Student: The target is a bacterial phosphoribosyl-AMP cyclohydrolase: MIKKTLLLSTLVLTMAGCATSAQGEDSTSTTNETQKETPVITLSDVEEAQQEWAENIIAIGEASLESDEKAEEKALETLENLYAYDDGQVLFKPTKAAEVPFRGTKDEALSYFVGGDIAEDGGFALEPWTDIRFDNHDTILNGDTAISSGVYYFTSGGTNEEVKVEYTFGYIMDEDGDLKIQLHHSSVPFG

The starting binder is a nanobody: QVQLQESGGGLVQAGGSLRLSCTTSGFTLKNYVISWFRQAPGEEREFVGAINVGLDTTDYADSVEGRFTISRDNAKNTFYLQMNSLKTEDTAVYYCARLGGWSAKIVDPENYHVWGQGTQVTVSS

Co-folded model of the target and the binder:
């Protein structure tokens, strides 16, 4: 039987792989279990990244009620932690950026979030926002990258009015398994 | 803490002048808008004028243009509203406020989230 020859080879591998003795004492299996596998972005990862982004934007506005310096610190922390500016290129086109529409550097994005050297920037996060909710339309998952489009709704801390905005976020998972924004395009509905 | 405080209100005769001050604290951002609003008894807050620090521009309501001027003194962290040729219709509580970031309509008081306490201006005939 052809199968017997293959089984003999398999049995040799099984005997050499007497994983019982190597498994029990060498801790090699523990090493494999403790190391991070090749990361794959899930829909849940994207939804968690959206929630984290919302919480950080709200926190910038809360910090601004204490001081401008705390708002700037929180905004910089948000950009460093949630955007890929320190890891590579980021394509960012925020809704109300007209004169300098593309914010390819961290400093240009910081100016949009809290106001800075770009004169048109009034500080998007200084509204302040008290609630941000996502209504996802579709998400494309491709290994360690993802692209998600939908609508997010911003609630103003002063007026209590809700603002409807359309987004596309692109994510890449970094070496630590954290999602970083590599693409962010945001616009109001055409009207 | 980000704070605004108005001062310099009082009683003045029609045709007279008065200068209001808006003292700021906790402001470190380079680009923002400060506006003056006023509220007469039984009325809603009305836009008076604004200064955009980043663009170095001013805007005024039609009712005060040519009579009122907004200026600033960065060394004192103070913005001024110089009011000339005052009319009895200018009687109100005057407020300064800092514009919120997204909602950018300078004439709408609901777009302002940091306000002073107000200072009374009374113009007698």
């Amino acid at each position: 039987m052809i199968k017997k020859t293959l089984l003999l080879s398999t049995l040799v591998l099984t005997m050499a792989g007497c994983a019982t003795s190597a498994q029990g004492e060498d801790s090699t299996s523990t090493t494999n279990e403790t190391q991070k596998e090749t990361p794959v972005i899930t829909l849940s990862d994207v939804e968690e990244a959206q929630q984290e982004w919302a919480e950080n934007i709200i926190a910038i506005g809360e910090a601004s009620l204490e001081s401008d310096e705390k708002a700037e610190e929180k905004a910089l922390e948000t950009l460093e932690n949630l955007y890929a500016y320190d890891d590579g290129q980021v394509l960012f086109k925020p809704t109300k950026a007209a004169e300098v529409p593309f914010r390819g550097t961290k400093d240009e994005a910081l100016s949009y979030f809290v106001g800075g050297d770009i004169a048109e920037d009034g500080g998007f996060a200084l509204e302040p926002w008290t609630d941000i909710r996502f209504d996802n339309h579709d998400t494309i998952l491709n290994g360690d990258t993802a692209i998600s489009s939908g609508v997010y709704y911003f609630t103003s801390g002063g007026t209590n009015e809700e603002v409807k905005v359309e987004y596309t976020f692109g994510y890449i998972m970094d070496e630590d398994g954290d999602l970083k924004i590599q693409l962010h395009h945001s616009s109001v509905p055409f009207g | 803490q980000v704070q605004l405080q108005e001062s310099g209100g009082g009683l003045v005769q029609a045709g007279g002048s008065l200068r209001l001050s808006c003292t700021t604290s906790g402001f470190t951002l380079k680009n923002y808008v400060i506006s003056w609003f006023r509220q007469a008894p039984g009325e809603e807050r009305e836009f008076v004028g604004a200064i955009n620090v980043g663009l170095d521009t001013t805007d005024y309501a039609d009712s005060v243009e040519g009579r009122f001027t907004i200026s600033r003194d960065n060394a004192k962290n103070t913005f001024y509203l110089q009011m000339n040729s005052l009319k009895t219709e200018d009687t109100a509580v005057y407020y300064c406020a800092r514009l919120g970031g997204w909602s950018a309509k300078i004439v709408d008081p609901e777009n302002y989230h940091v306000w002073g306490q107000g200072t009374q201006v009374t113009v007698s005939s």

Where do they meet?

Tutor: Every structure and binding outcome here is computed, not measured. Numbering runs sequentially along each chain, with no antibody scheme. The binder's CDR1 loop meets target Asp68, on a helix, and the target loop around Asp117 to Ala119. In CDR3, Trp102 lies against target Thr95, Lys96, Phe124, Glu127, Trp129 and Val163.

Student: Binder Asn31, in CDR1, hydrogen-bonds to the backbone of target Ile118 and touches Ala119. True or false: Asn31Leu is predicted to bind less tightly than the start, our baseline.

Tutor: True, far less tightly. The mutant has no reliable modelled position, perhaps because leucine's side chain cannot form hydrogen bonds.

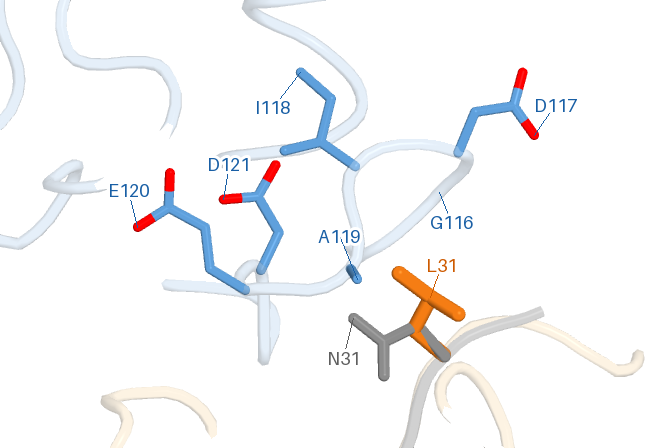
Asn31Leu beside target Ile118 and Ala119, with the old side chain gray, the new one orange and target residues blue. Each close-up shows one of several predicted models, with close polar atoms joined by dashes; the text goes by what most predictions agree on, which may be fewer bonds.

Student: Binder Gly54, in CDR2, grazes target Ala119, and Asn111, in CDR3, grazes target Thr159. Is Asn31Asp with Gly54Phe and Asn111Gln predicted to strengthen or weaken binding?

Tutor: Predicted to weaken it greatly, with no dependable placement. Aspartate lacks asparagine's hydrogen-bond donor, though any of these edits could be responsible.

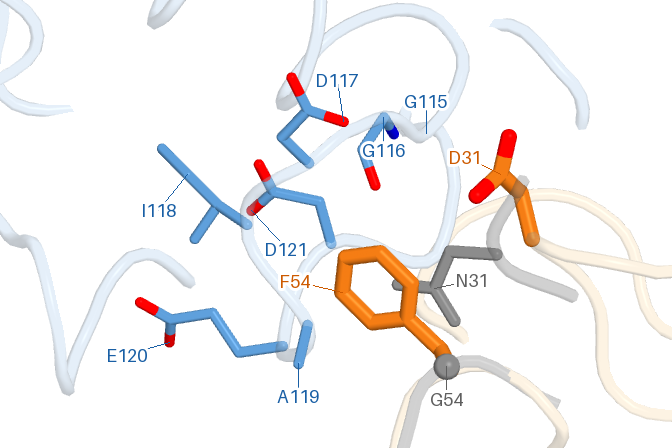
Asn31Asp and Gly54Phe, overlaid on the earlier design's pose, near target Gly115 to Asp121.

Student: Binder Glu110, in CDR3, only brushes target Gly158 and Thr159. Does Glu110Gln retain, exceed or fall short of the baseline's predicted binding?

Tutor: It exceeds it and becomes the baseline. Gln110 settles against Thr159. Shedding a negative charge probably helps near this acidic target.

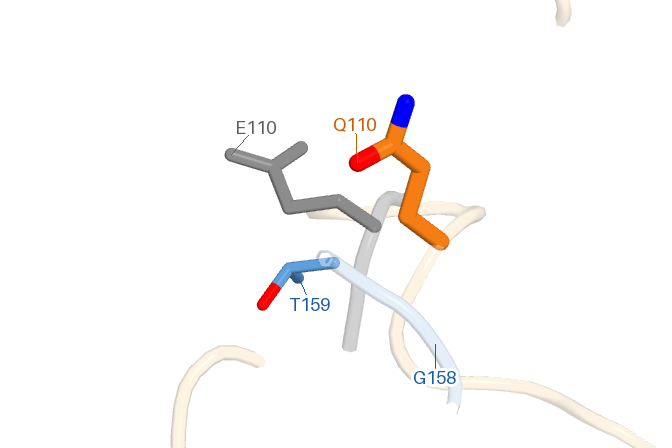
Glu110Gln beside target Gly158 and Thr159.

Student: Binder Asn31 now bonds to the target backbone at Ile118, Ala119 and Asp121. Gly54 still grazes target Ala119, and Gly101, in CDR3, skims the target loop from Gly122 to Glu127. Is Asn31Ser with Gly54Tyr and Gly101Leu likely to gain or lose affinity?

Tutor: Likely to lose a great deal. Tyr54 bonds to target Asp117's backbone and Leu101 touches Gly122, but Ser31 keeps only the Asp121 bond. Serine may be too short, although its effect isn't isolated.

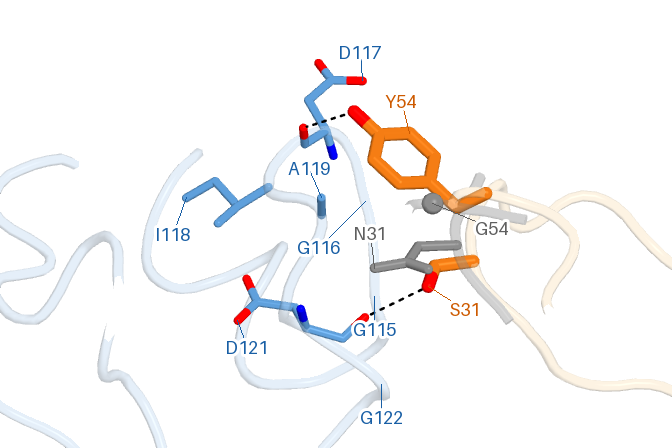
Asn31Ser and Gly54Tyr near target Asp117, Ala119 and Asp121.

Student: I'm curious whether Asn31Glu, at that same backbone-binding position, leaves the target bound more firmly.

Tutor: No, much less firmly in the prediction, and no trustworthy complex emerges. Glutamate is longer, cannot donate to backbone carbonyls and may be repelled by the acidic loop.

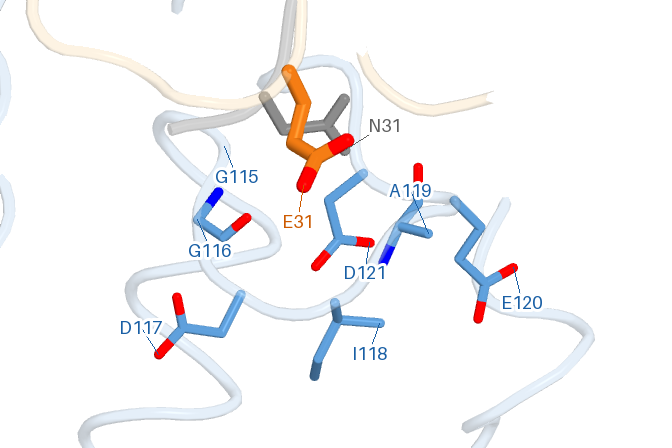
Asn31Glu beside target Gly115 to Asp121.

Student: Binder Phe27, in CDR1, hardly reaches target Asp68. Is Phe27Ser likely to strengthen binding?

Tutor: No, it is predicted to weaken it. Ser27 hydrogen-bonds to Asp68, but binder Leu29 loses its backbone bond to that residue and its contact with target Glu72. The ring may help shape CDR1.

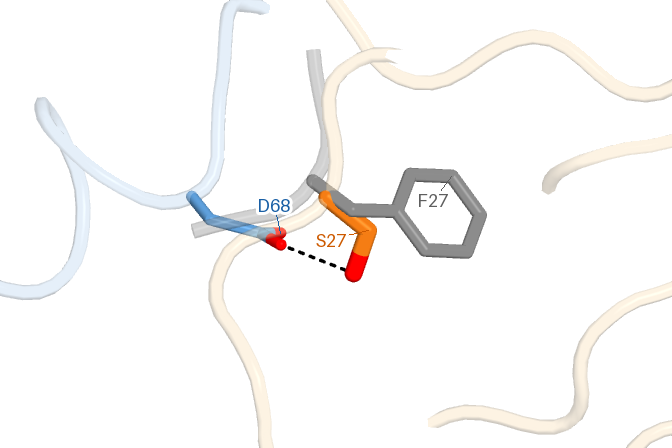
Phe27Ser beside target Asp68.

Student: Binder Thr28 and Ser103 bond through their backbones to target Asp68 and Glu127, respectively, while Gly54 sits by target Ala119. True or false: Thr28Tyr with Gly54Trp and Ser103Glu lowers predicted affinity.

Tutor: True, and sharply. With no reliable pose, contacts can't explain it. Crowding by the rings or repulsion between the glutamates is possible.

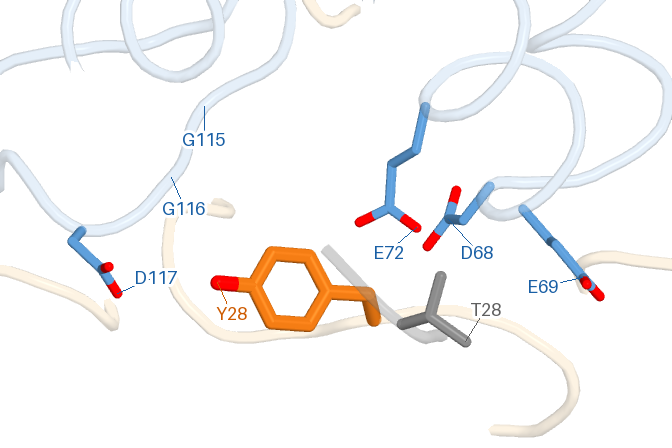
Thr28Tyr, overlaid on the earlier design's pose, near target Asp68, Glu69 and Glu72.

Student: Binder Asn52, in CDR2, has no lasting target contact. Is Asn52Tyr predicted to strengthen or weaken binding?

Tutor: Predicted to weaken it. Tyrosine makes no lasting contact either, so the interface offers no explanation.

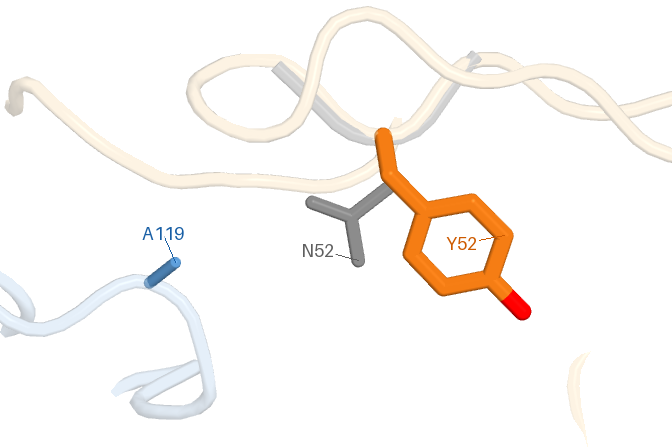
Asn52Tyr with target Ala119.

Student: Binder Leu29 touches target Asp68, Glu72 and Val114, Trp102 covers the patch around target Phe124, and Gln110 meets target Thr159. Does Leu29Arg with Trp102Phe and Gln110Gly retain, exceed or fall short of baseline binding?

Tutor: It is predicted to fall short. Arg29 keeps Asp68 but trades Glu72 and Val114 for target Leu126. Phe102 misses target Thr95 and Val163 and loses the backbone bond to Glu127, while Gly110 scarcely reaches Thr159. Reduced packing is a plausible cause, with no single edit to blame.

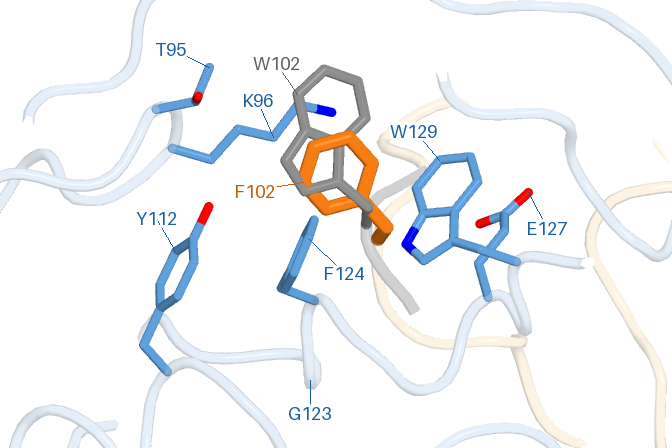
Trp102Phe among target Thr95, Lys96, Phe124 and Trp129.

Student: With Gln110 in the baseline and binder Asn31 bonded to the target loop's backbone, is Asn31Leu likely to gain or lose affinity?

Tutor: Likely to lose heavily, again without a credible modelled placement. Leucine is close to asparagine in size, which suggests that the amide is what matters.

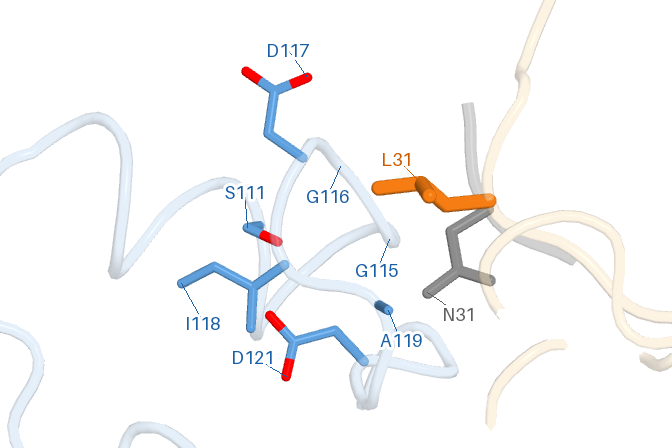
Asn31Leu, overlaid on the earlier design's pose, near target Ile118, Ala119 and Asp121.

Student: Binder Gly101 only skims the target loop around Gly123. Does Gly101Thr leave the target bound more firmly?

Tutor: No, about as firmly by prediction, so glycine stays. Thr101 lies against target Gly122, Gly123 and Leu126 and bonds to Gly123 and Glu127. However, binder Leu29 lets go of target Asp68, so gains and losses may cancel.

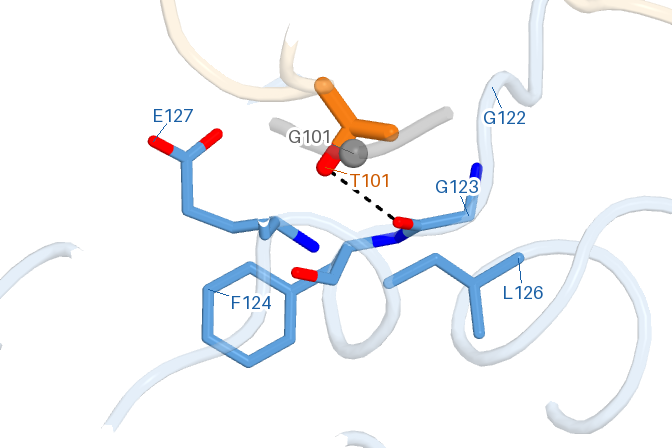
Gly101Thr beside target Gly122, Gly123, Leu126 and Glu127.

Student: Binder Leu29 rests on target Asp68, Glu72 and Val114, Asn31 bonds to the loop backbone, and Gly100, in CDR3, brushes target Leu126 and Glu127. Is Leu29Ile with Asn31Phe and Gly100Phe likely to strengthen binding?

Tutor: No, predicted binding is far weaker. Ile29 keeps Asp68 and Phe100 meets Leu126, while Phe31 lies along target Gly116 to Ala119 without hydrogen bonds. Losing those bonds fits the earlier results, though the other edits may contribute.

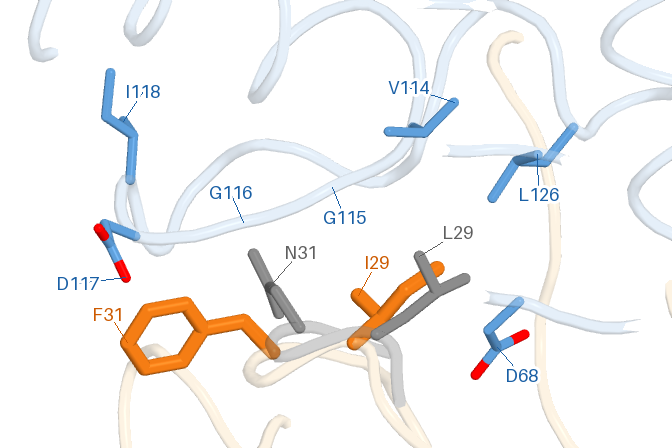
Asn31Phe and Leu29Ile near target Asp68 and Val114 to Ile118.

Student: Binder Ala104, in CDR3, makes no consistent target contact. True or false: Ala104Asp binds less tightly than the baseline.

Tutor: False; it is predicted to bind more tightly and is carried forward alongside Gln110. Asp104 forms a salt bridge with target Lys96, and binder Tyr32 gains a bond to target Asp68, although binder Lys30 loses its bridge to target Asp117. Even on an acidic target, an acid can apparently help where it faces a lysine.

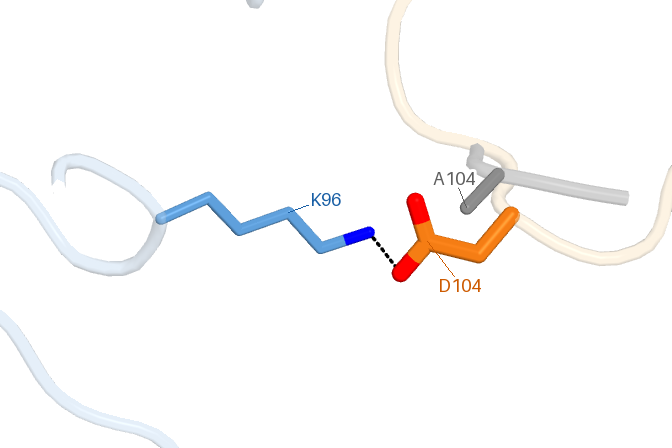
Ala104Asp beside target Lys96.

Student: Binder Tyr32 touches target Leu126 as well as Asp68. Leu55, in CDR2, rests on target Ala119, and Gly101 now bonds backbone to backbone with Leu126. Is Tyr32Leu with Leu55Ser and Gly101Glu predicted to strengthen or weaken binding?

Tutor: Predicted to weaken it greatly. Glu101 makes backbone bonds to target Lys96 and Glu127, but Leu32 and Ser55 fall out of contact. Those losses and the added charge near Glu127 could all matter.

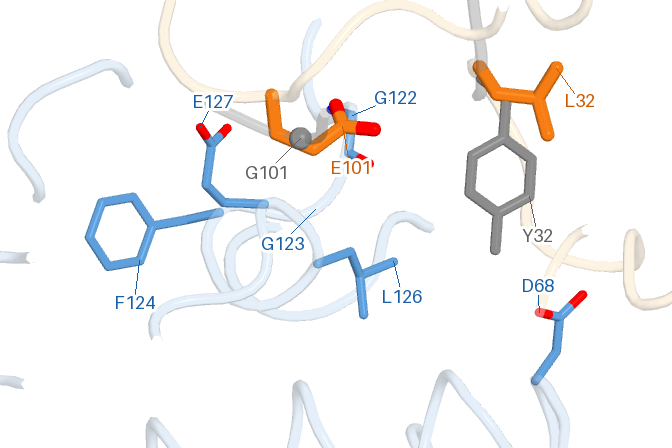
Gly101Glu and Tyr32Leu near target Asp68, Leu126 and Glu127.

Student: At that same Leu126 contact, does Gly101Arg alone retain, exceed or fall short of baseline binding?

Tutor: It falls far short in the prediction. Arg101 bonds to target Gly122's backbone, but binder Asp104 loses its salt bridge and Trp102 its packing against target Glu127. Since threonine is tolerated on the previous baseline, arginine's length or charge may be what unsettles CDR3.

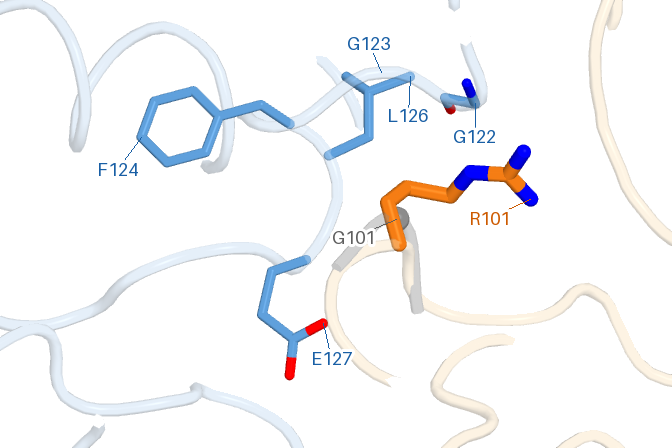
Gly101Arg beside target Gly122, Gly123 and Leu126.

Student: Binder Ile34, in CDR1, has no regular target contact, and Gln110 now just grazes target Thr159 and Glu161. His113, in CDR3, bonds to target Glu127 and touches Gly158. Is Ile34Leu with Gln110Arg and His113Tyr likely to gain or lose affinity?

Tutor: It is expected to gain, and all three edits enter the baseline. Arg110 forms a salt bridge with Glu161. Tyr113 gives up the Glu127 bonds to lie against target Leu65, Pro128, Gly157 and Gly158, while Leu34 stays out of contact. Charge pairing and broader packing are plausible reasons, but their shares can't be separated.

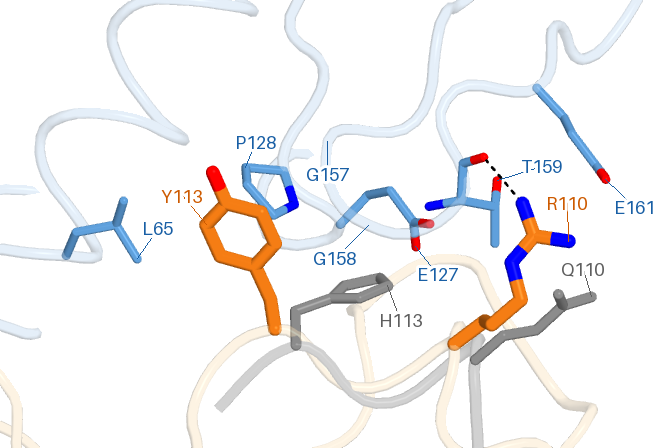
His113Tyr and Gln110Arg near target Leu65, Pro128, Gly158 and Glu161.

Student: Binder Tyr32 still bonds to target Asp68 and touches Leu126. I wonder whether Tyr32Asn leaves the target bound more firmly.

Tutor: No, less firmly, as modelled. Asn32 holds neither contact, and binder Lys30 loses target Val114 and Gly115. Asparagine probably lacks the reach that the ring provides.

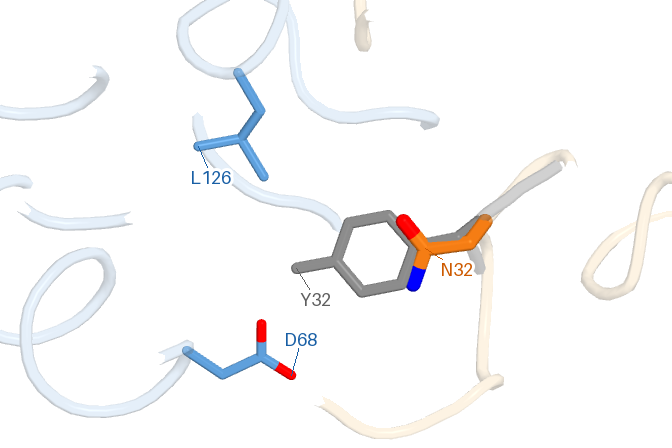
Tyr32Asn with target Asp68 and Leu126.

Student: Binder Gly54 and Leu55 sit by target Ala119, and Gly101 pairs with target Leu126's backbone. Is Gly54Pro with Leu55Asn and Gly101Ser likely to strengthen binding?

Tutor: No, it is predicted to weaken it severely. Ser101 bonds to the target backbone at Gly123, Phe124 and Glu127, but Pro54 only grazes Ala119, Asn55 loses it, and binder Trp102 comes off Phe124. The new polar bonds may not repay the lost hydrophobic packing, whichever edit is responsible.

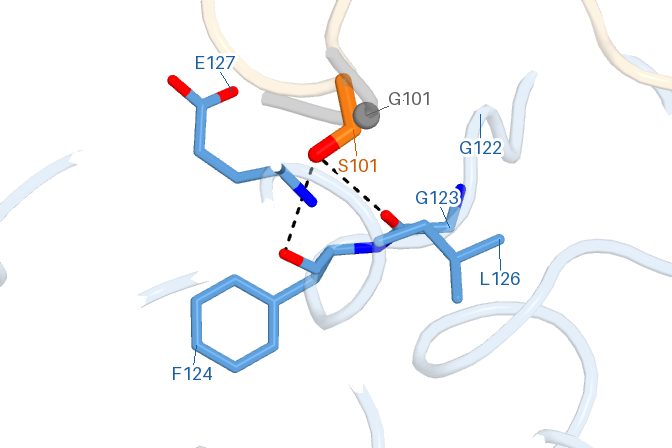
Gly101Ser beside target Gly123, Phe124 and Glu127.

Student: Which design ranks best overall?

Tutor: The one carrying Ile34Leu, Ala104Asp, Glu110Arg and His113Tyr relative to the start. Its predicted binding is far stronger, and its interface is modelled with confidence: QVQLQESGGGLVQAGGSLRLSCTTSGFTLKNYVLSWFRQAPGEEREFVGAINVGLDTTDYADSVEGRFTISRDNAKNTFYLQMNSLKTEDTAVYYCARLGGWSDKIVDPRNYYVWGQGTQVTVSS

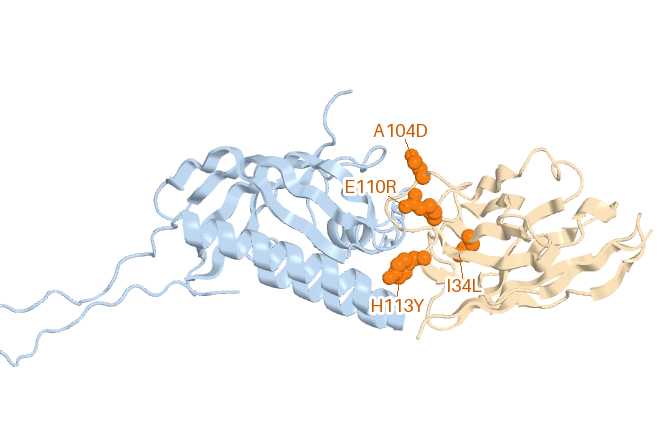
The whole final complex, with the target pale blue, the binder pale orange and side chains that differ from the start as orange spheres.

Student: What does this target want from a binder?

Tutor: In CDR1, the predictions favor Asn31, a small neutral amide that bonds to the target backbone at Gly116, Ile118 and Asp121. They also favor aromatic Phe27 and Tyr32 around target Asp68. In CDR3, Trp102 spreads a large ring over the target's Phe124 and Trp129 patch, and in CDR2, hydrophobic Leu55 covers target Ala119, although neither binder position is edited alone.

Charge is best matched locally. The predictions favor an acid at binder position 104, near target Lys96, though that bridge is not among the final model's clear contacts. At binder position 110 they prefer glutamine to glutamate, and the best design places arginine there, facing target Glu161, together with Tyr113 against target Pro128.

They argue against replacing binder Asn31, shrinking the rings at 27 and 32, or placing tyrosine at 52 or arginine at 101, where glycine suffices. Every mutant that replaces binder Gly54 also fares much worse, though always alongside other edits. A new contact seems worthwhile only when it outweighs what it disturbs elsewhere.